# Substitutions in a nanobody against a fungal adaptin-like protein

The target was a fungal clathrin/coatomer adaptor adaptin-like N-terminal domain-containing protein, and the binder was a 124-residue nanobody (VHH).

Target sequence, possibly a single domain of the protein: MASFLESSYSLVHQDNLSDVPSMSELRTQLEKGTDESKIDTMKRILTIMLNGDPMPQLLMHIIRFVMPSKNKNLKKLLYFYYEICPKLDANGKLKQEMILVCNGIRNDLQAANEFIRGK

Starting nanobody sequence: QVQLQESGGGLVQAGGSLKLSCTASGLTSSINTMGWFRQIARKKREFVASIIIAVGILNYLDSVKGRFIISRDDAKNTLYLQMNSLKPEDTAVYYCAAGESKYFLRNPANAKYWGQGTQVTVSS

The predicted pose of the binder on its target:
């Protein structure tokens, strides 16, 4: 219910959902937010991407400021982002940032094996 | 085998509310999206609402935003559609659907599984 309201914002006197944050606002929210505010920011980013805007410019910010988090809910959003984000550059080759993604996933899997069986 | 069964349809006066349920059995890990479609007589099935299961992100047909609320109870494998402020143009057979795409389930051709439908009739 709360995530629905956040994604469909401005329900009272309008159905205007064109209040799309700028790239600068998104980057700032990822840099300076708490884990809870970053969850909201990631949901906004994913909603934009699921509507067709791949937002390739955010990849490094997400790697830098979201991947280190241990928050379970934020990690779910992060991994979903990795599943749908563009992985190839303009030449059809794998983006070099994907090396960092693979290393971060490996580190998370090692930590999960020590703490959380199957989750 | 994935099976979807809708319930909760019926006759309601304009301005009223109705809550649809869709119980799913046999969901596999390849199912990433669920949603609701509706079919007004003799027309194509129309997207109503969609949920990305893993992350709970929602999408709605513009004409139902603010009136319809999709939700899911993971423990019961049940998808809901709360329909408020109903209008006669909401009259349709409502279908639950599931798909394998990670993107919103908006095109009926991308739905792999369908329920049998439940009739919603809104009288003026």

The site lay mainly on target helices, where hydrophobic side chains sat alongside charged ones. In the binder's CDR2 loop, Ile52 rested against target Leu50 and Phe80, Val55 against target Leu77 and Phe80, and Ile57 against target Lys43, Leu46 and Leu50. In CDR3, Lys102 lay against target Phe80, Glu83 and Ile84 and formed a salt bridge with Glu83, while Tyr103 and Phe104 both met target Leu50. Framework residue Ile69 contacted target Phe4. Residues are numbered sequentially along each chain, without an antibody numbering scheme.

Binding was never measured, and all structures and outcomes described here are computed predictions. Each mutant was made from, and compared with, the parent sequence, meaning the best design up to that point.

## p.Arg106Pro

Once p.Arg106Pro was introduced, the nanobody was predicted to bind more loosely. Arg106 in CDR3 had only grazed target Asn51, and the mutant could not be placed on the target with confidence. Proline restricts the backbone and lacks an amide hydrogen, so it may have disturbed the loop in addition to removing a polar side chain. Arg106 was retained.

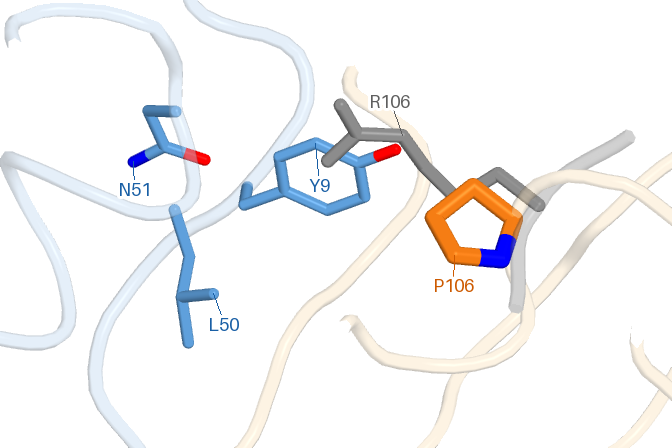
Close-up of p.Arg106Pro, with the old side chain in gray, the new one in orange and target Tyr9, Leu50 and Asn51 in blue. These views use one predicted model apiece and draw its polar contacts as dashes; only those that persist from model to model count as bonds in the text.

## p.Ala54Arg + p.Gly56Asp

The p.Ala54Arg + p.Gly56Asp mutant looked, in the prediction, like a better binder than the parent sequence. In CDR2, Ala54 had only brushed target Lys76, whereas Arg54 lay against target Phe80 and formed a salt bridge with Glu83. Gly56 had made no consistent contact, and Asp56 just reached target Lys43.

Arginine can offer a long side chain to an aromatic ring and a positive charge to a nearby carboxylate, which makes it a plausible source of the gain, although this mutant did not separate the two substitutions. Both were carried forward.

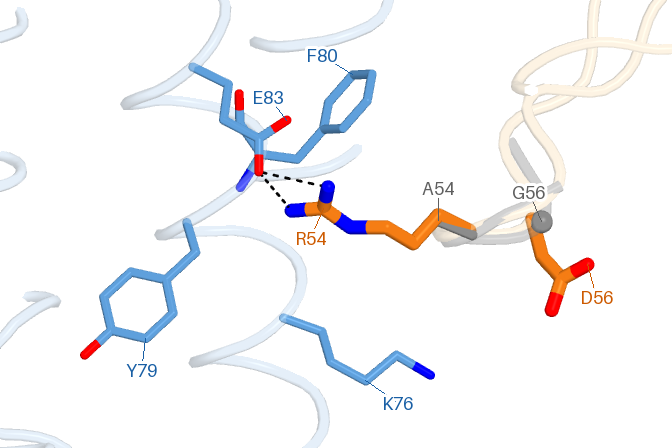
The p.Ala54Arg + p.Gly56Asp substitutions with target Lys76, Tyr79, Phe80 and Glu83, the old binder superimposed on the new pose.

## p.Asp56Gln

Predicted binding held with p.Asp56Gln. The binder shifted on the target, but glutamine made the same marginal contact with target Lys43 as aspartate had. Since the negative charge could be removed at no clear cost, its attraction to that lysine probably contributed little. The parent sequence kept Asp56.

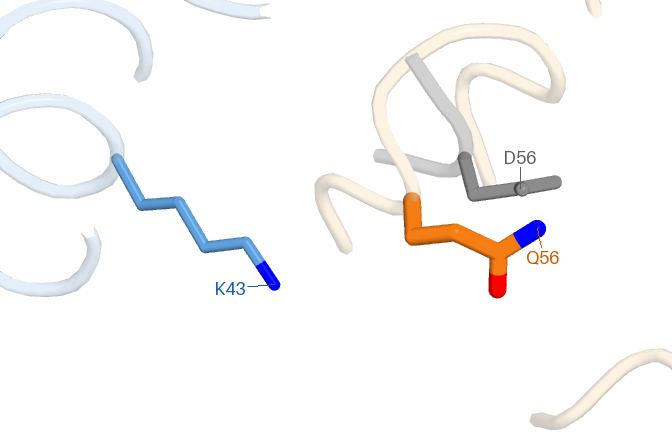
The p.Asp56Gln substitution with target Lys43.

## p.Val55Ile

As a result of p.Val55Ile, computed affinity was neither gained nor lost. Like valine, isoleucine at this CDR2 position sat against target Leu77 and Phe80, though the pose moved. Both residues are hydrophobic and beta-branched, and the extra carbon was apparently accommodated without benefit. Val55 stayed.

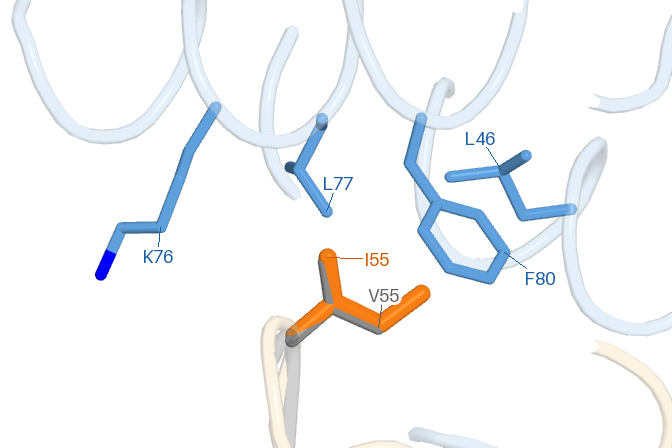
The p.Val55Ile substitution with target Leu46, Lys76, Leu77 and Phe80, the old binder superimposed on the new pose.

## p.Lys102Trp

The p.Lys102Trp substitution seemed to hurt modelled binding. In a shifted pose, tryptophan preserved this CDR3 position's contacts with target Phe80 and Ile84, but lost both the packing and the salt bridge with Glu83. A larger nonpolar surface appeared to be a poor exchange for the charge pair, and Lys102 was kept.

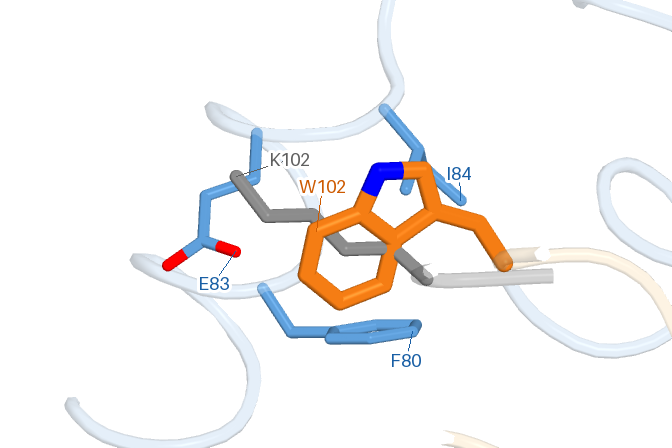
The p.Lys102Trp substitution with target Phe80, Glu83 and Ile84.

## p.Val55Trp

With p.Val55Trp in place, the nanobody was expected to bind far more loosely. Valine had fitted against target Leu77 and Phe80, but no reliable pose emerged for the mutant. Given that isoleucine had been tolerated, the likely problem was size and shape, with too little room for a rigid indole ring. The substitution was discarded.

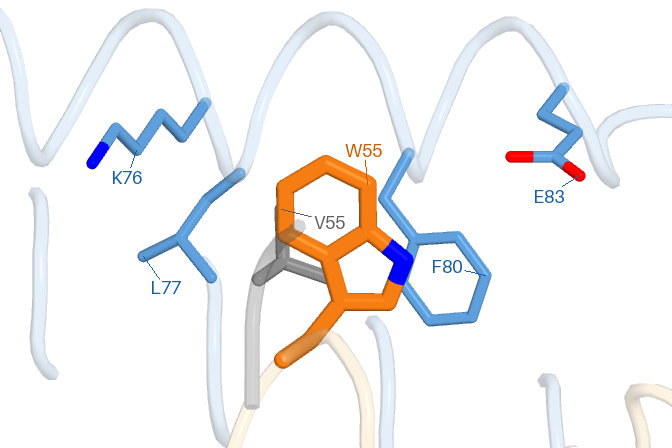
The p.Val55Trp substitution with target Lys76, Leu77, Phe80 and Glu83.

## p.Arg54Lys + p.Phe104Leu

The p.Arg54Lys + p.Phe104Leu mutant was modelled as a worse binder than the parent sequence. The pose changed, and Lys54 only skimmed target Lys76 and Glu83, reproducing neither arginine's salt bridge nor its contact with Phe80. In CDR3, Phe104 had covered target Thr47 and Leu50, whereas Leu104 met Leu50 alone.

Both substitutions were conservative, one keeping a positive charge and the other a hydrophobic side chain, yet both gave up contacts. Either could have caused the decline, and neither was kept.

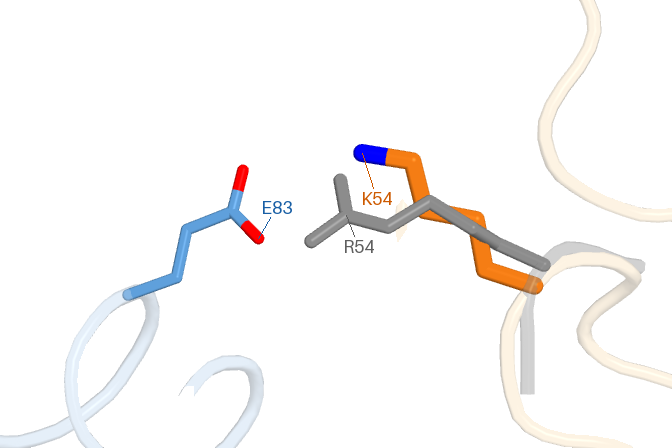
The p.Arg54Lys substitution with target Glu83, the old binder superimposed on the new pose.

## p.Asn59Gln

Computed binding was about the same with p.Asn59Gln. Asn59 in CDR2 had lightly touched target Asn51, and the longer glutamine formed a hydrogen bond to it as the pose adjusted. An exposed amide trades bonds to water for such a contact, which may explain the lack of a net gain. Asn59 remained.

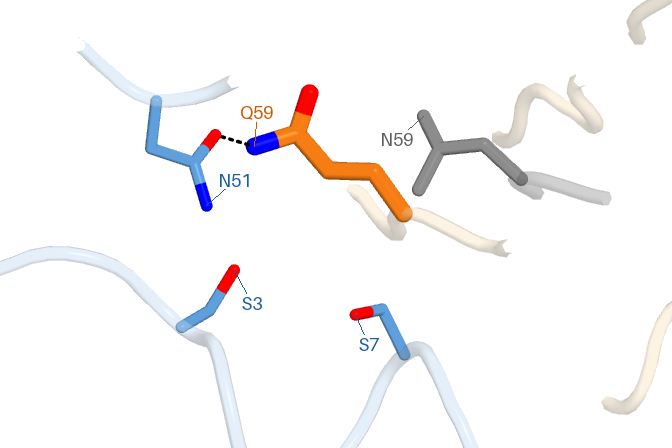
The p.Asn59Gln substitution with target Ser3, Ser7 and Asn51.

## p.Asn32Gln

As a result of p.Asn32Gln, the nanobody gained predicted affinity. Neither side chain at this CDR1 position made a lasting contact with the target, so direct contacts did not explain the result. The pose did shift, and an indirect effect on the neighbouring loops was possible. Gln32 became part of the parent sequence.

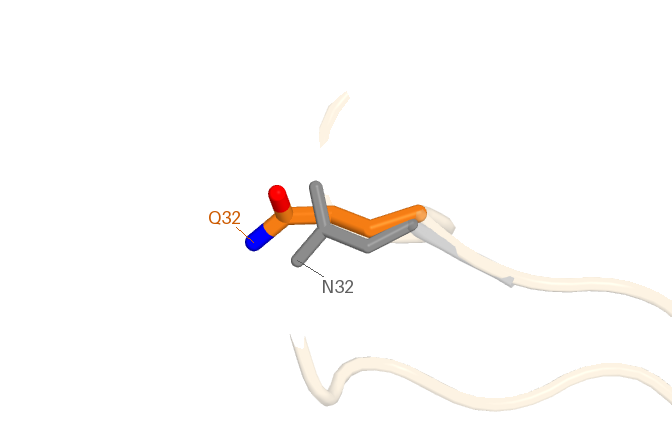
The p.Asn32Gln substitution, with the old binder superimposed on the new pose and no target residue near enough to be drawn.

## p.Ile57Tyr

The p.Ile57Tyr substitution appeared to hurt predicted binding severely. Ile57 in CDR2 had nestled against target Lys43 and Leu46, and with tyrosine the binder's placement became uncertain. A compact aliphatic side chain suits a leucine and the hydrocarbon stem of a lysine, whereas a long ring ending in a hydroxyl may not have fitted. Ile57 was retained.

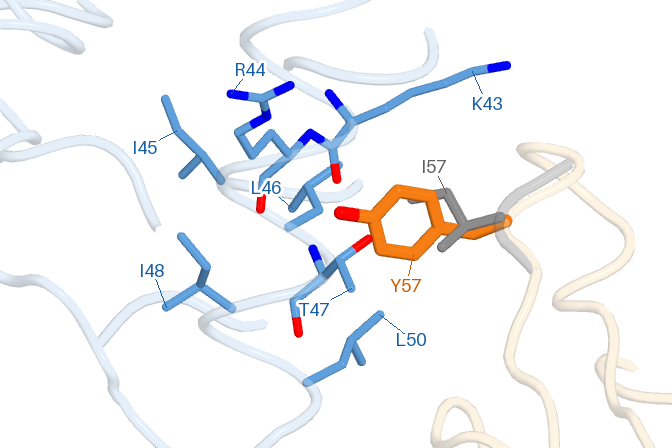
The p.Ile57Tyr mutant superimposed on the earlier design's pose, with target residues including Lys43, Leu46, Thr47 and Leu50.

## p.Ala109Ser

Once p.Ala109Ser was introduced, the nanobody was predicted to bind as before. Neither alanine nor serine at this CDR3 position engaged the target consistently, so the added hydroxyl presumably had no partner there. The parent sequence was unchanged.

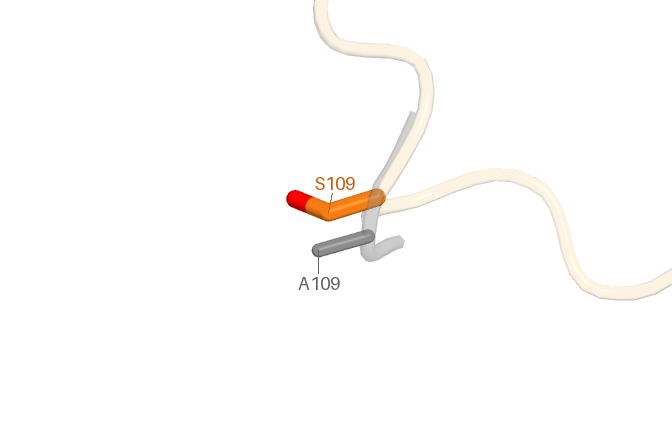
The p.Ala109Ser substitution, with no target residue near enough to be drawn.

## p.Arg54Leu + p.Phe104Leu

The p.Arg54Leu + p.Phe104Leu mutant looked like a far worse binder than the parent sequence in the prediction. Leu54 leaned on target Lys76, giving up the Phe80 contact and the Glu83 salt bridge, while Leu104 met target Leu50 as phenylalanine had. In the altered pose, binder Val55 gained a contact with target Lys76, and binder Ile52 lost its contact with target Leu50.

The penalty exceeded that seen when lysine accompanied the same Leu104, suggesting that a positive charge at position 54 mattered. The comparison was imperfect, however, because the parent sequence had since acquired Gln32, and Leu104 was never tested alone. Both substitutions were dropped.

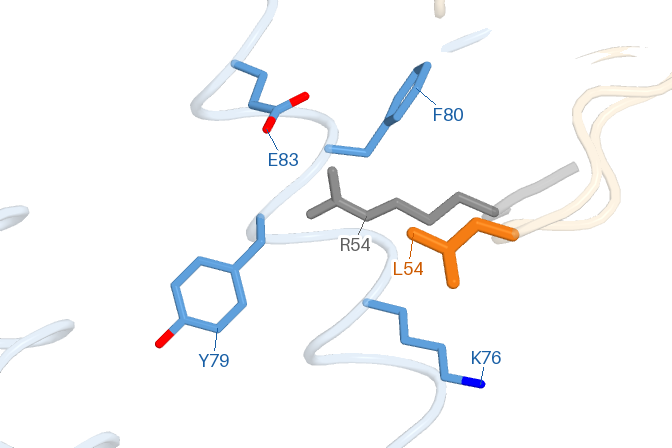
The p.Arg54Leu substitution with target Lys76, Tyr79, Phe80 and Glu83.

## p.Tyr103Phe

Modelled binding held with p.Tyr103Phe. Tyr103 in CDR3 had lain against target Leu50 and Ile84, and phenylalanine kept only Leu50 in a shifted pose. Neither the hydroxyl nor the Ile84 contact therefore seemed essential. The substitution was not carried forward.

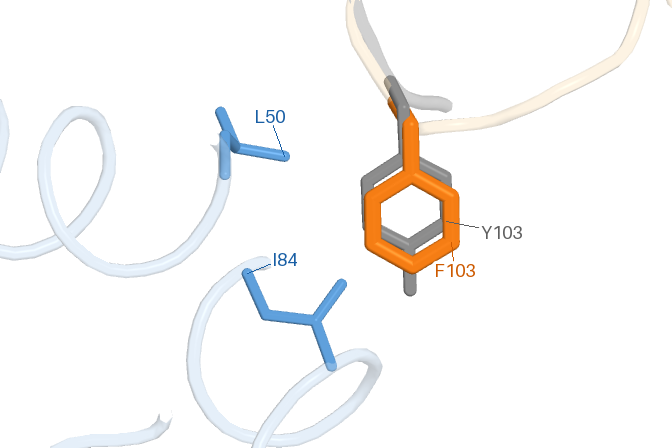
The p.Tyr103Phe substitution with target Leu50 and Ile84.

## p.Asp56Glu

With p.Asp56Glu, predicted affinity neither rose nor fell. The pose moved, but the longer acid still made only a glancing contact with target Lys43. Aspartate, glutamine and glutamate thus performed alike, as would be expected for a side chain at the edge of the interface. Asp56 stayed.

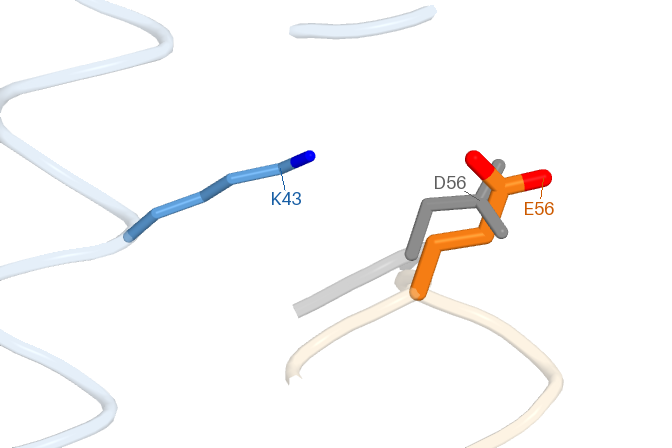
The p.Asp56Glu substitution with target Lys43.

## p.Tyr103Gly

The p.Tyr103Gly substitution seemed to help computed binding. Tyrosine's contacts with target Leu50 and Ile84 dwindled to a faint touch on Leu50, and binder Ile52 also lost its contact with that leucine. As the binder repositioned, however, its Asp56 gained a backbone hydrogen bond to target Lys43, and its Phe104 came to rest on target Thr47.

Phenylalanine had made no clear difference here, so the gain may have come from removing the ring or from glycine's backbone freedom, either of which could let the loops settle more favourably. Gly103 entered the parent sequence.

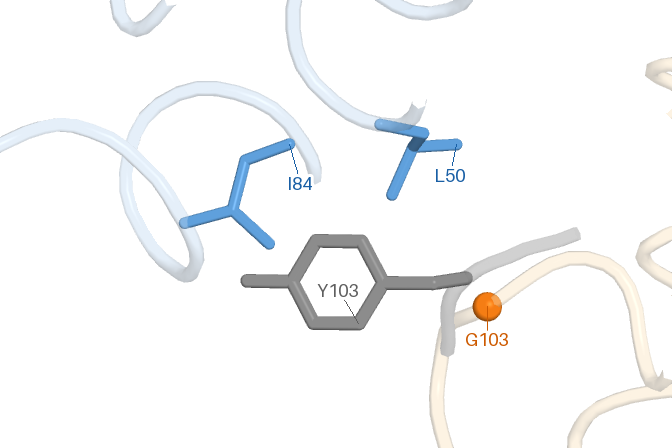
The p.Tyr103Gly substitution with target Leu50 and Ile84.

## p.Arg54His

With p.Arg54His in place, the nanobody was predicted to bind more loosely. The pose shifted, and histidine merely grazed target Lys76, losing the Phe80 contact and the Glu83 salt bridge. Histidine is shorter than arginine and mostly uncharged at neutral pH. This single substitution supported the inference that arginine's reach and charged guanidinium group both suited the site, since alanine, lysine and leucine had also failed to make these interactions. Arg54 was kept.

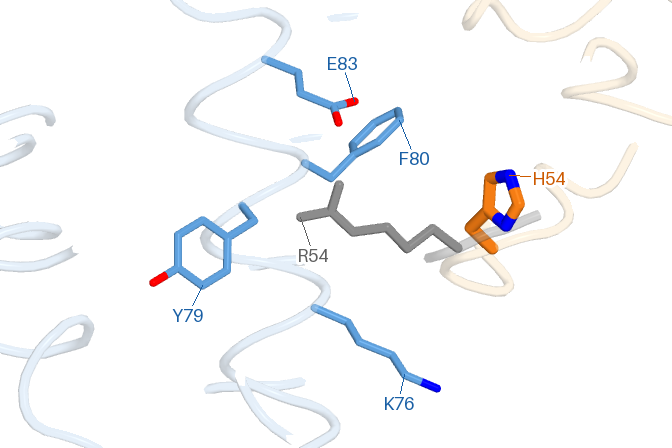
The p.Arg54His substitution with target Lys76, Tyr79, Phe80 and Glu83.

## p.Asn32Gln + p.Ala54Arg + p.Gly56Asp + p.Tyr103Gly

The best design overall combined these four substitutions. It was predicted to bind far better than the starting nanobody, although confidence in its modelled interface was moderate.

Final nanobody sequence: QVQLQESGGGLVQAGGSLKLSCTASGLTSSIQTMGWFRQIARKKREFVASIIIRVDILNYLDSVKGRFIISRDDAKNTLYLQMNSLKPEDTAVYYCAAGESKGFLRNPANAKYWGQGTQVTVSS

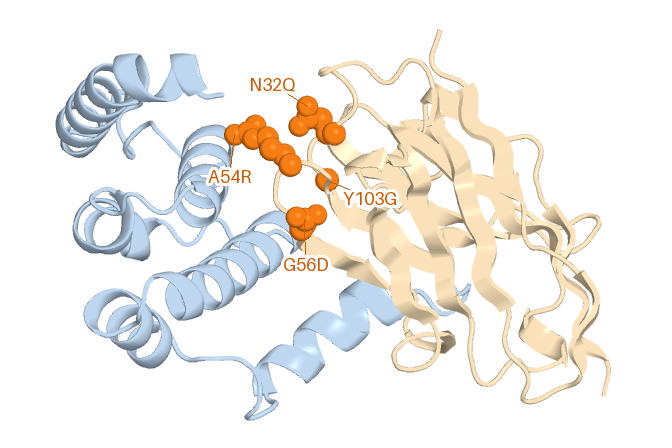
The whole final complex, with the target in pale blue, the binder in pale orange and the side chains that differ from the start as orange spheres.

## What the target asked of a binder

The predictions favoured hydrophobic packing combined with long, positively charged side chains. Binder Arg54 and Lys102 each lay against target Phe80 while forming a salt bridge with Glu83. Compact aliphatic residues supplied much of the packing, with binder Ile52 on target Phe80, Val55 on target Leu77 and Phe80, and Ile57 on target Lys43 and Leu46. The ring of binder Phe104 covered target Thr47 and Leu50, though the need for an aromatic residue there was not isolated. Binder Arg106 added a hydrogen bond to target Asn51, and Asp56 a backbone hydrogen bond to target Lys43.

The predictions also favoured glycine over an aromatic ring at binder position 103 and glutamine at position 32, probably for indirect reasons, and were indifferent to the modest changes tried at positions 56, 59 and 109. They argued against bulky aromatics at positions 55 and 57, proline at position 106, and substitutions that gave up either salt bridge to target Glu83.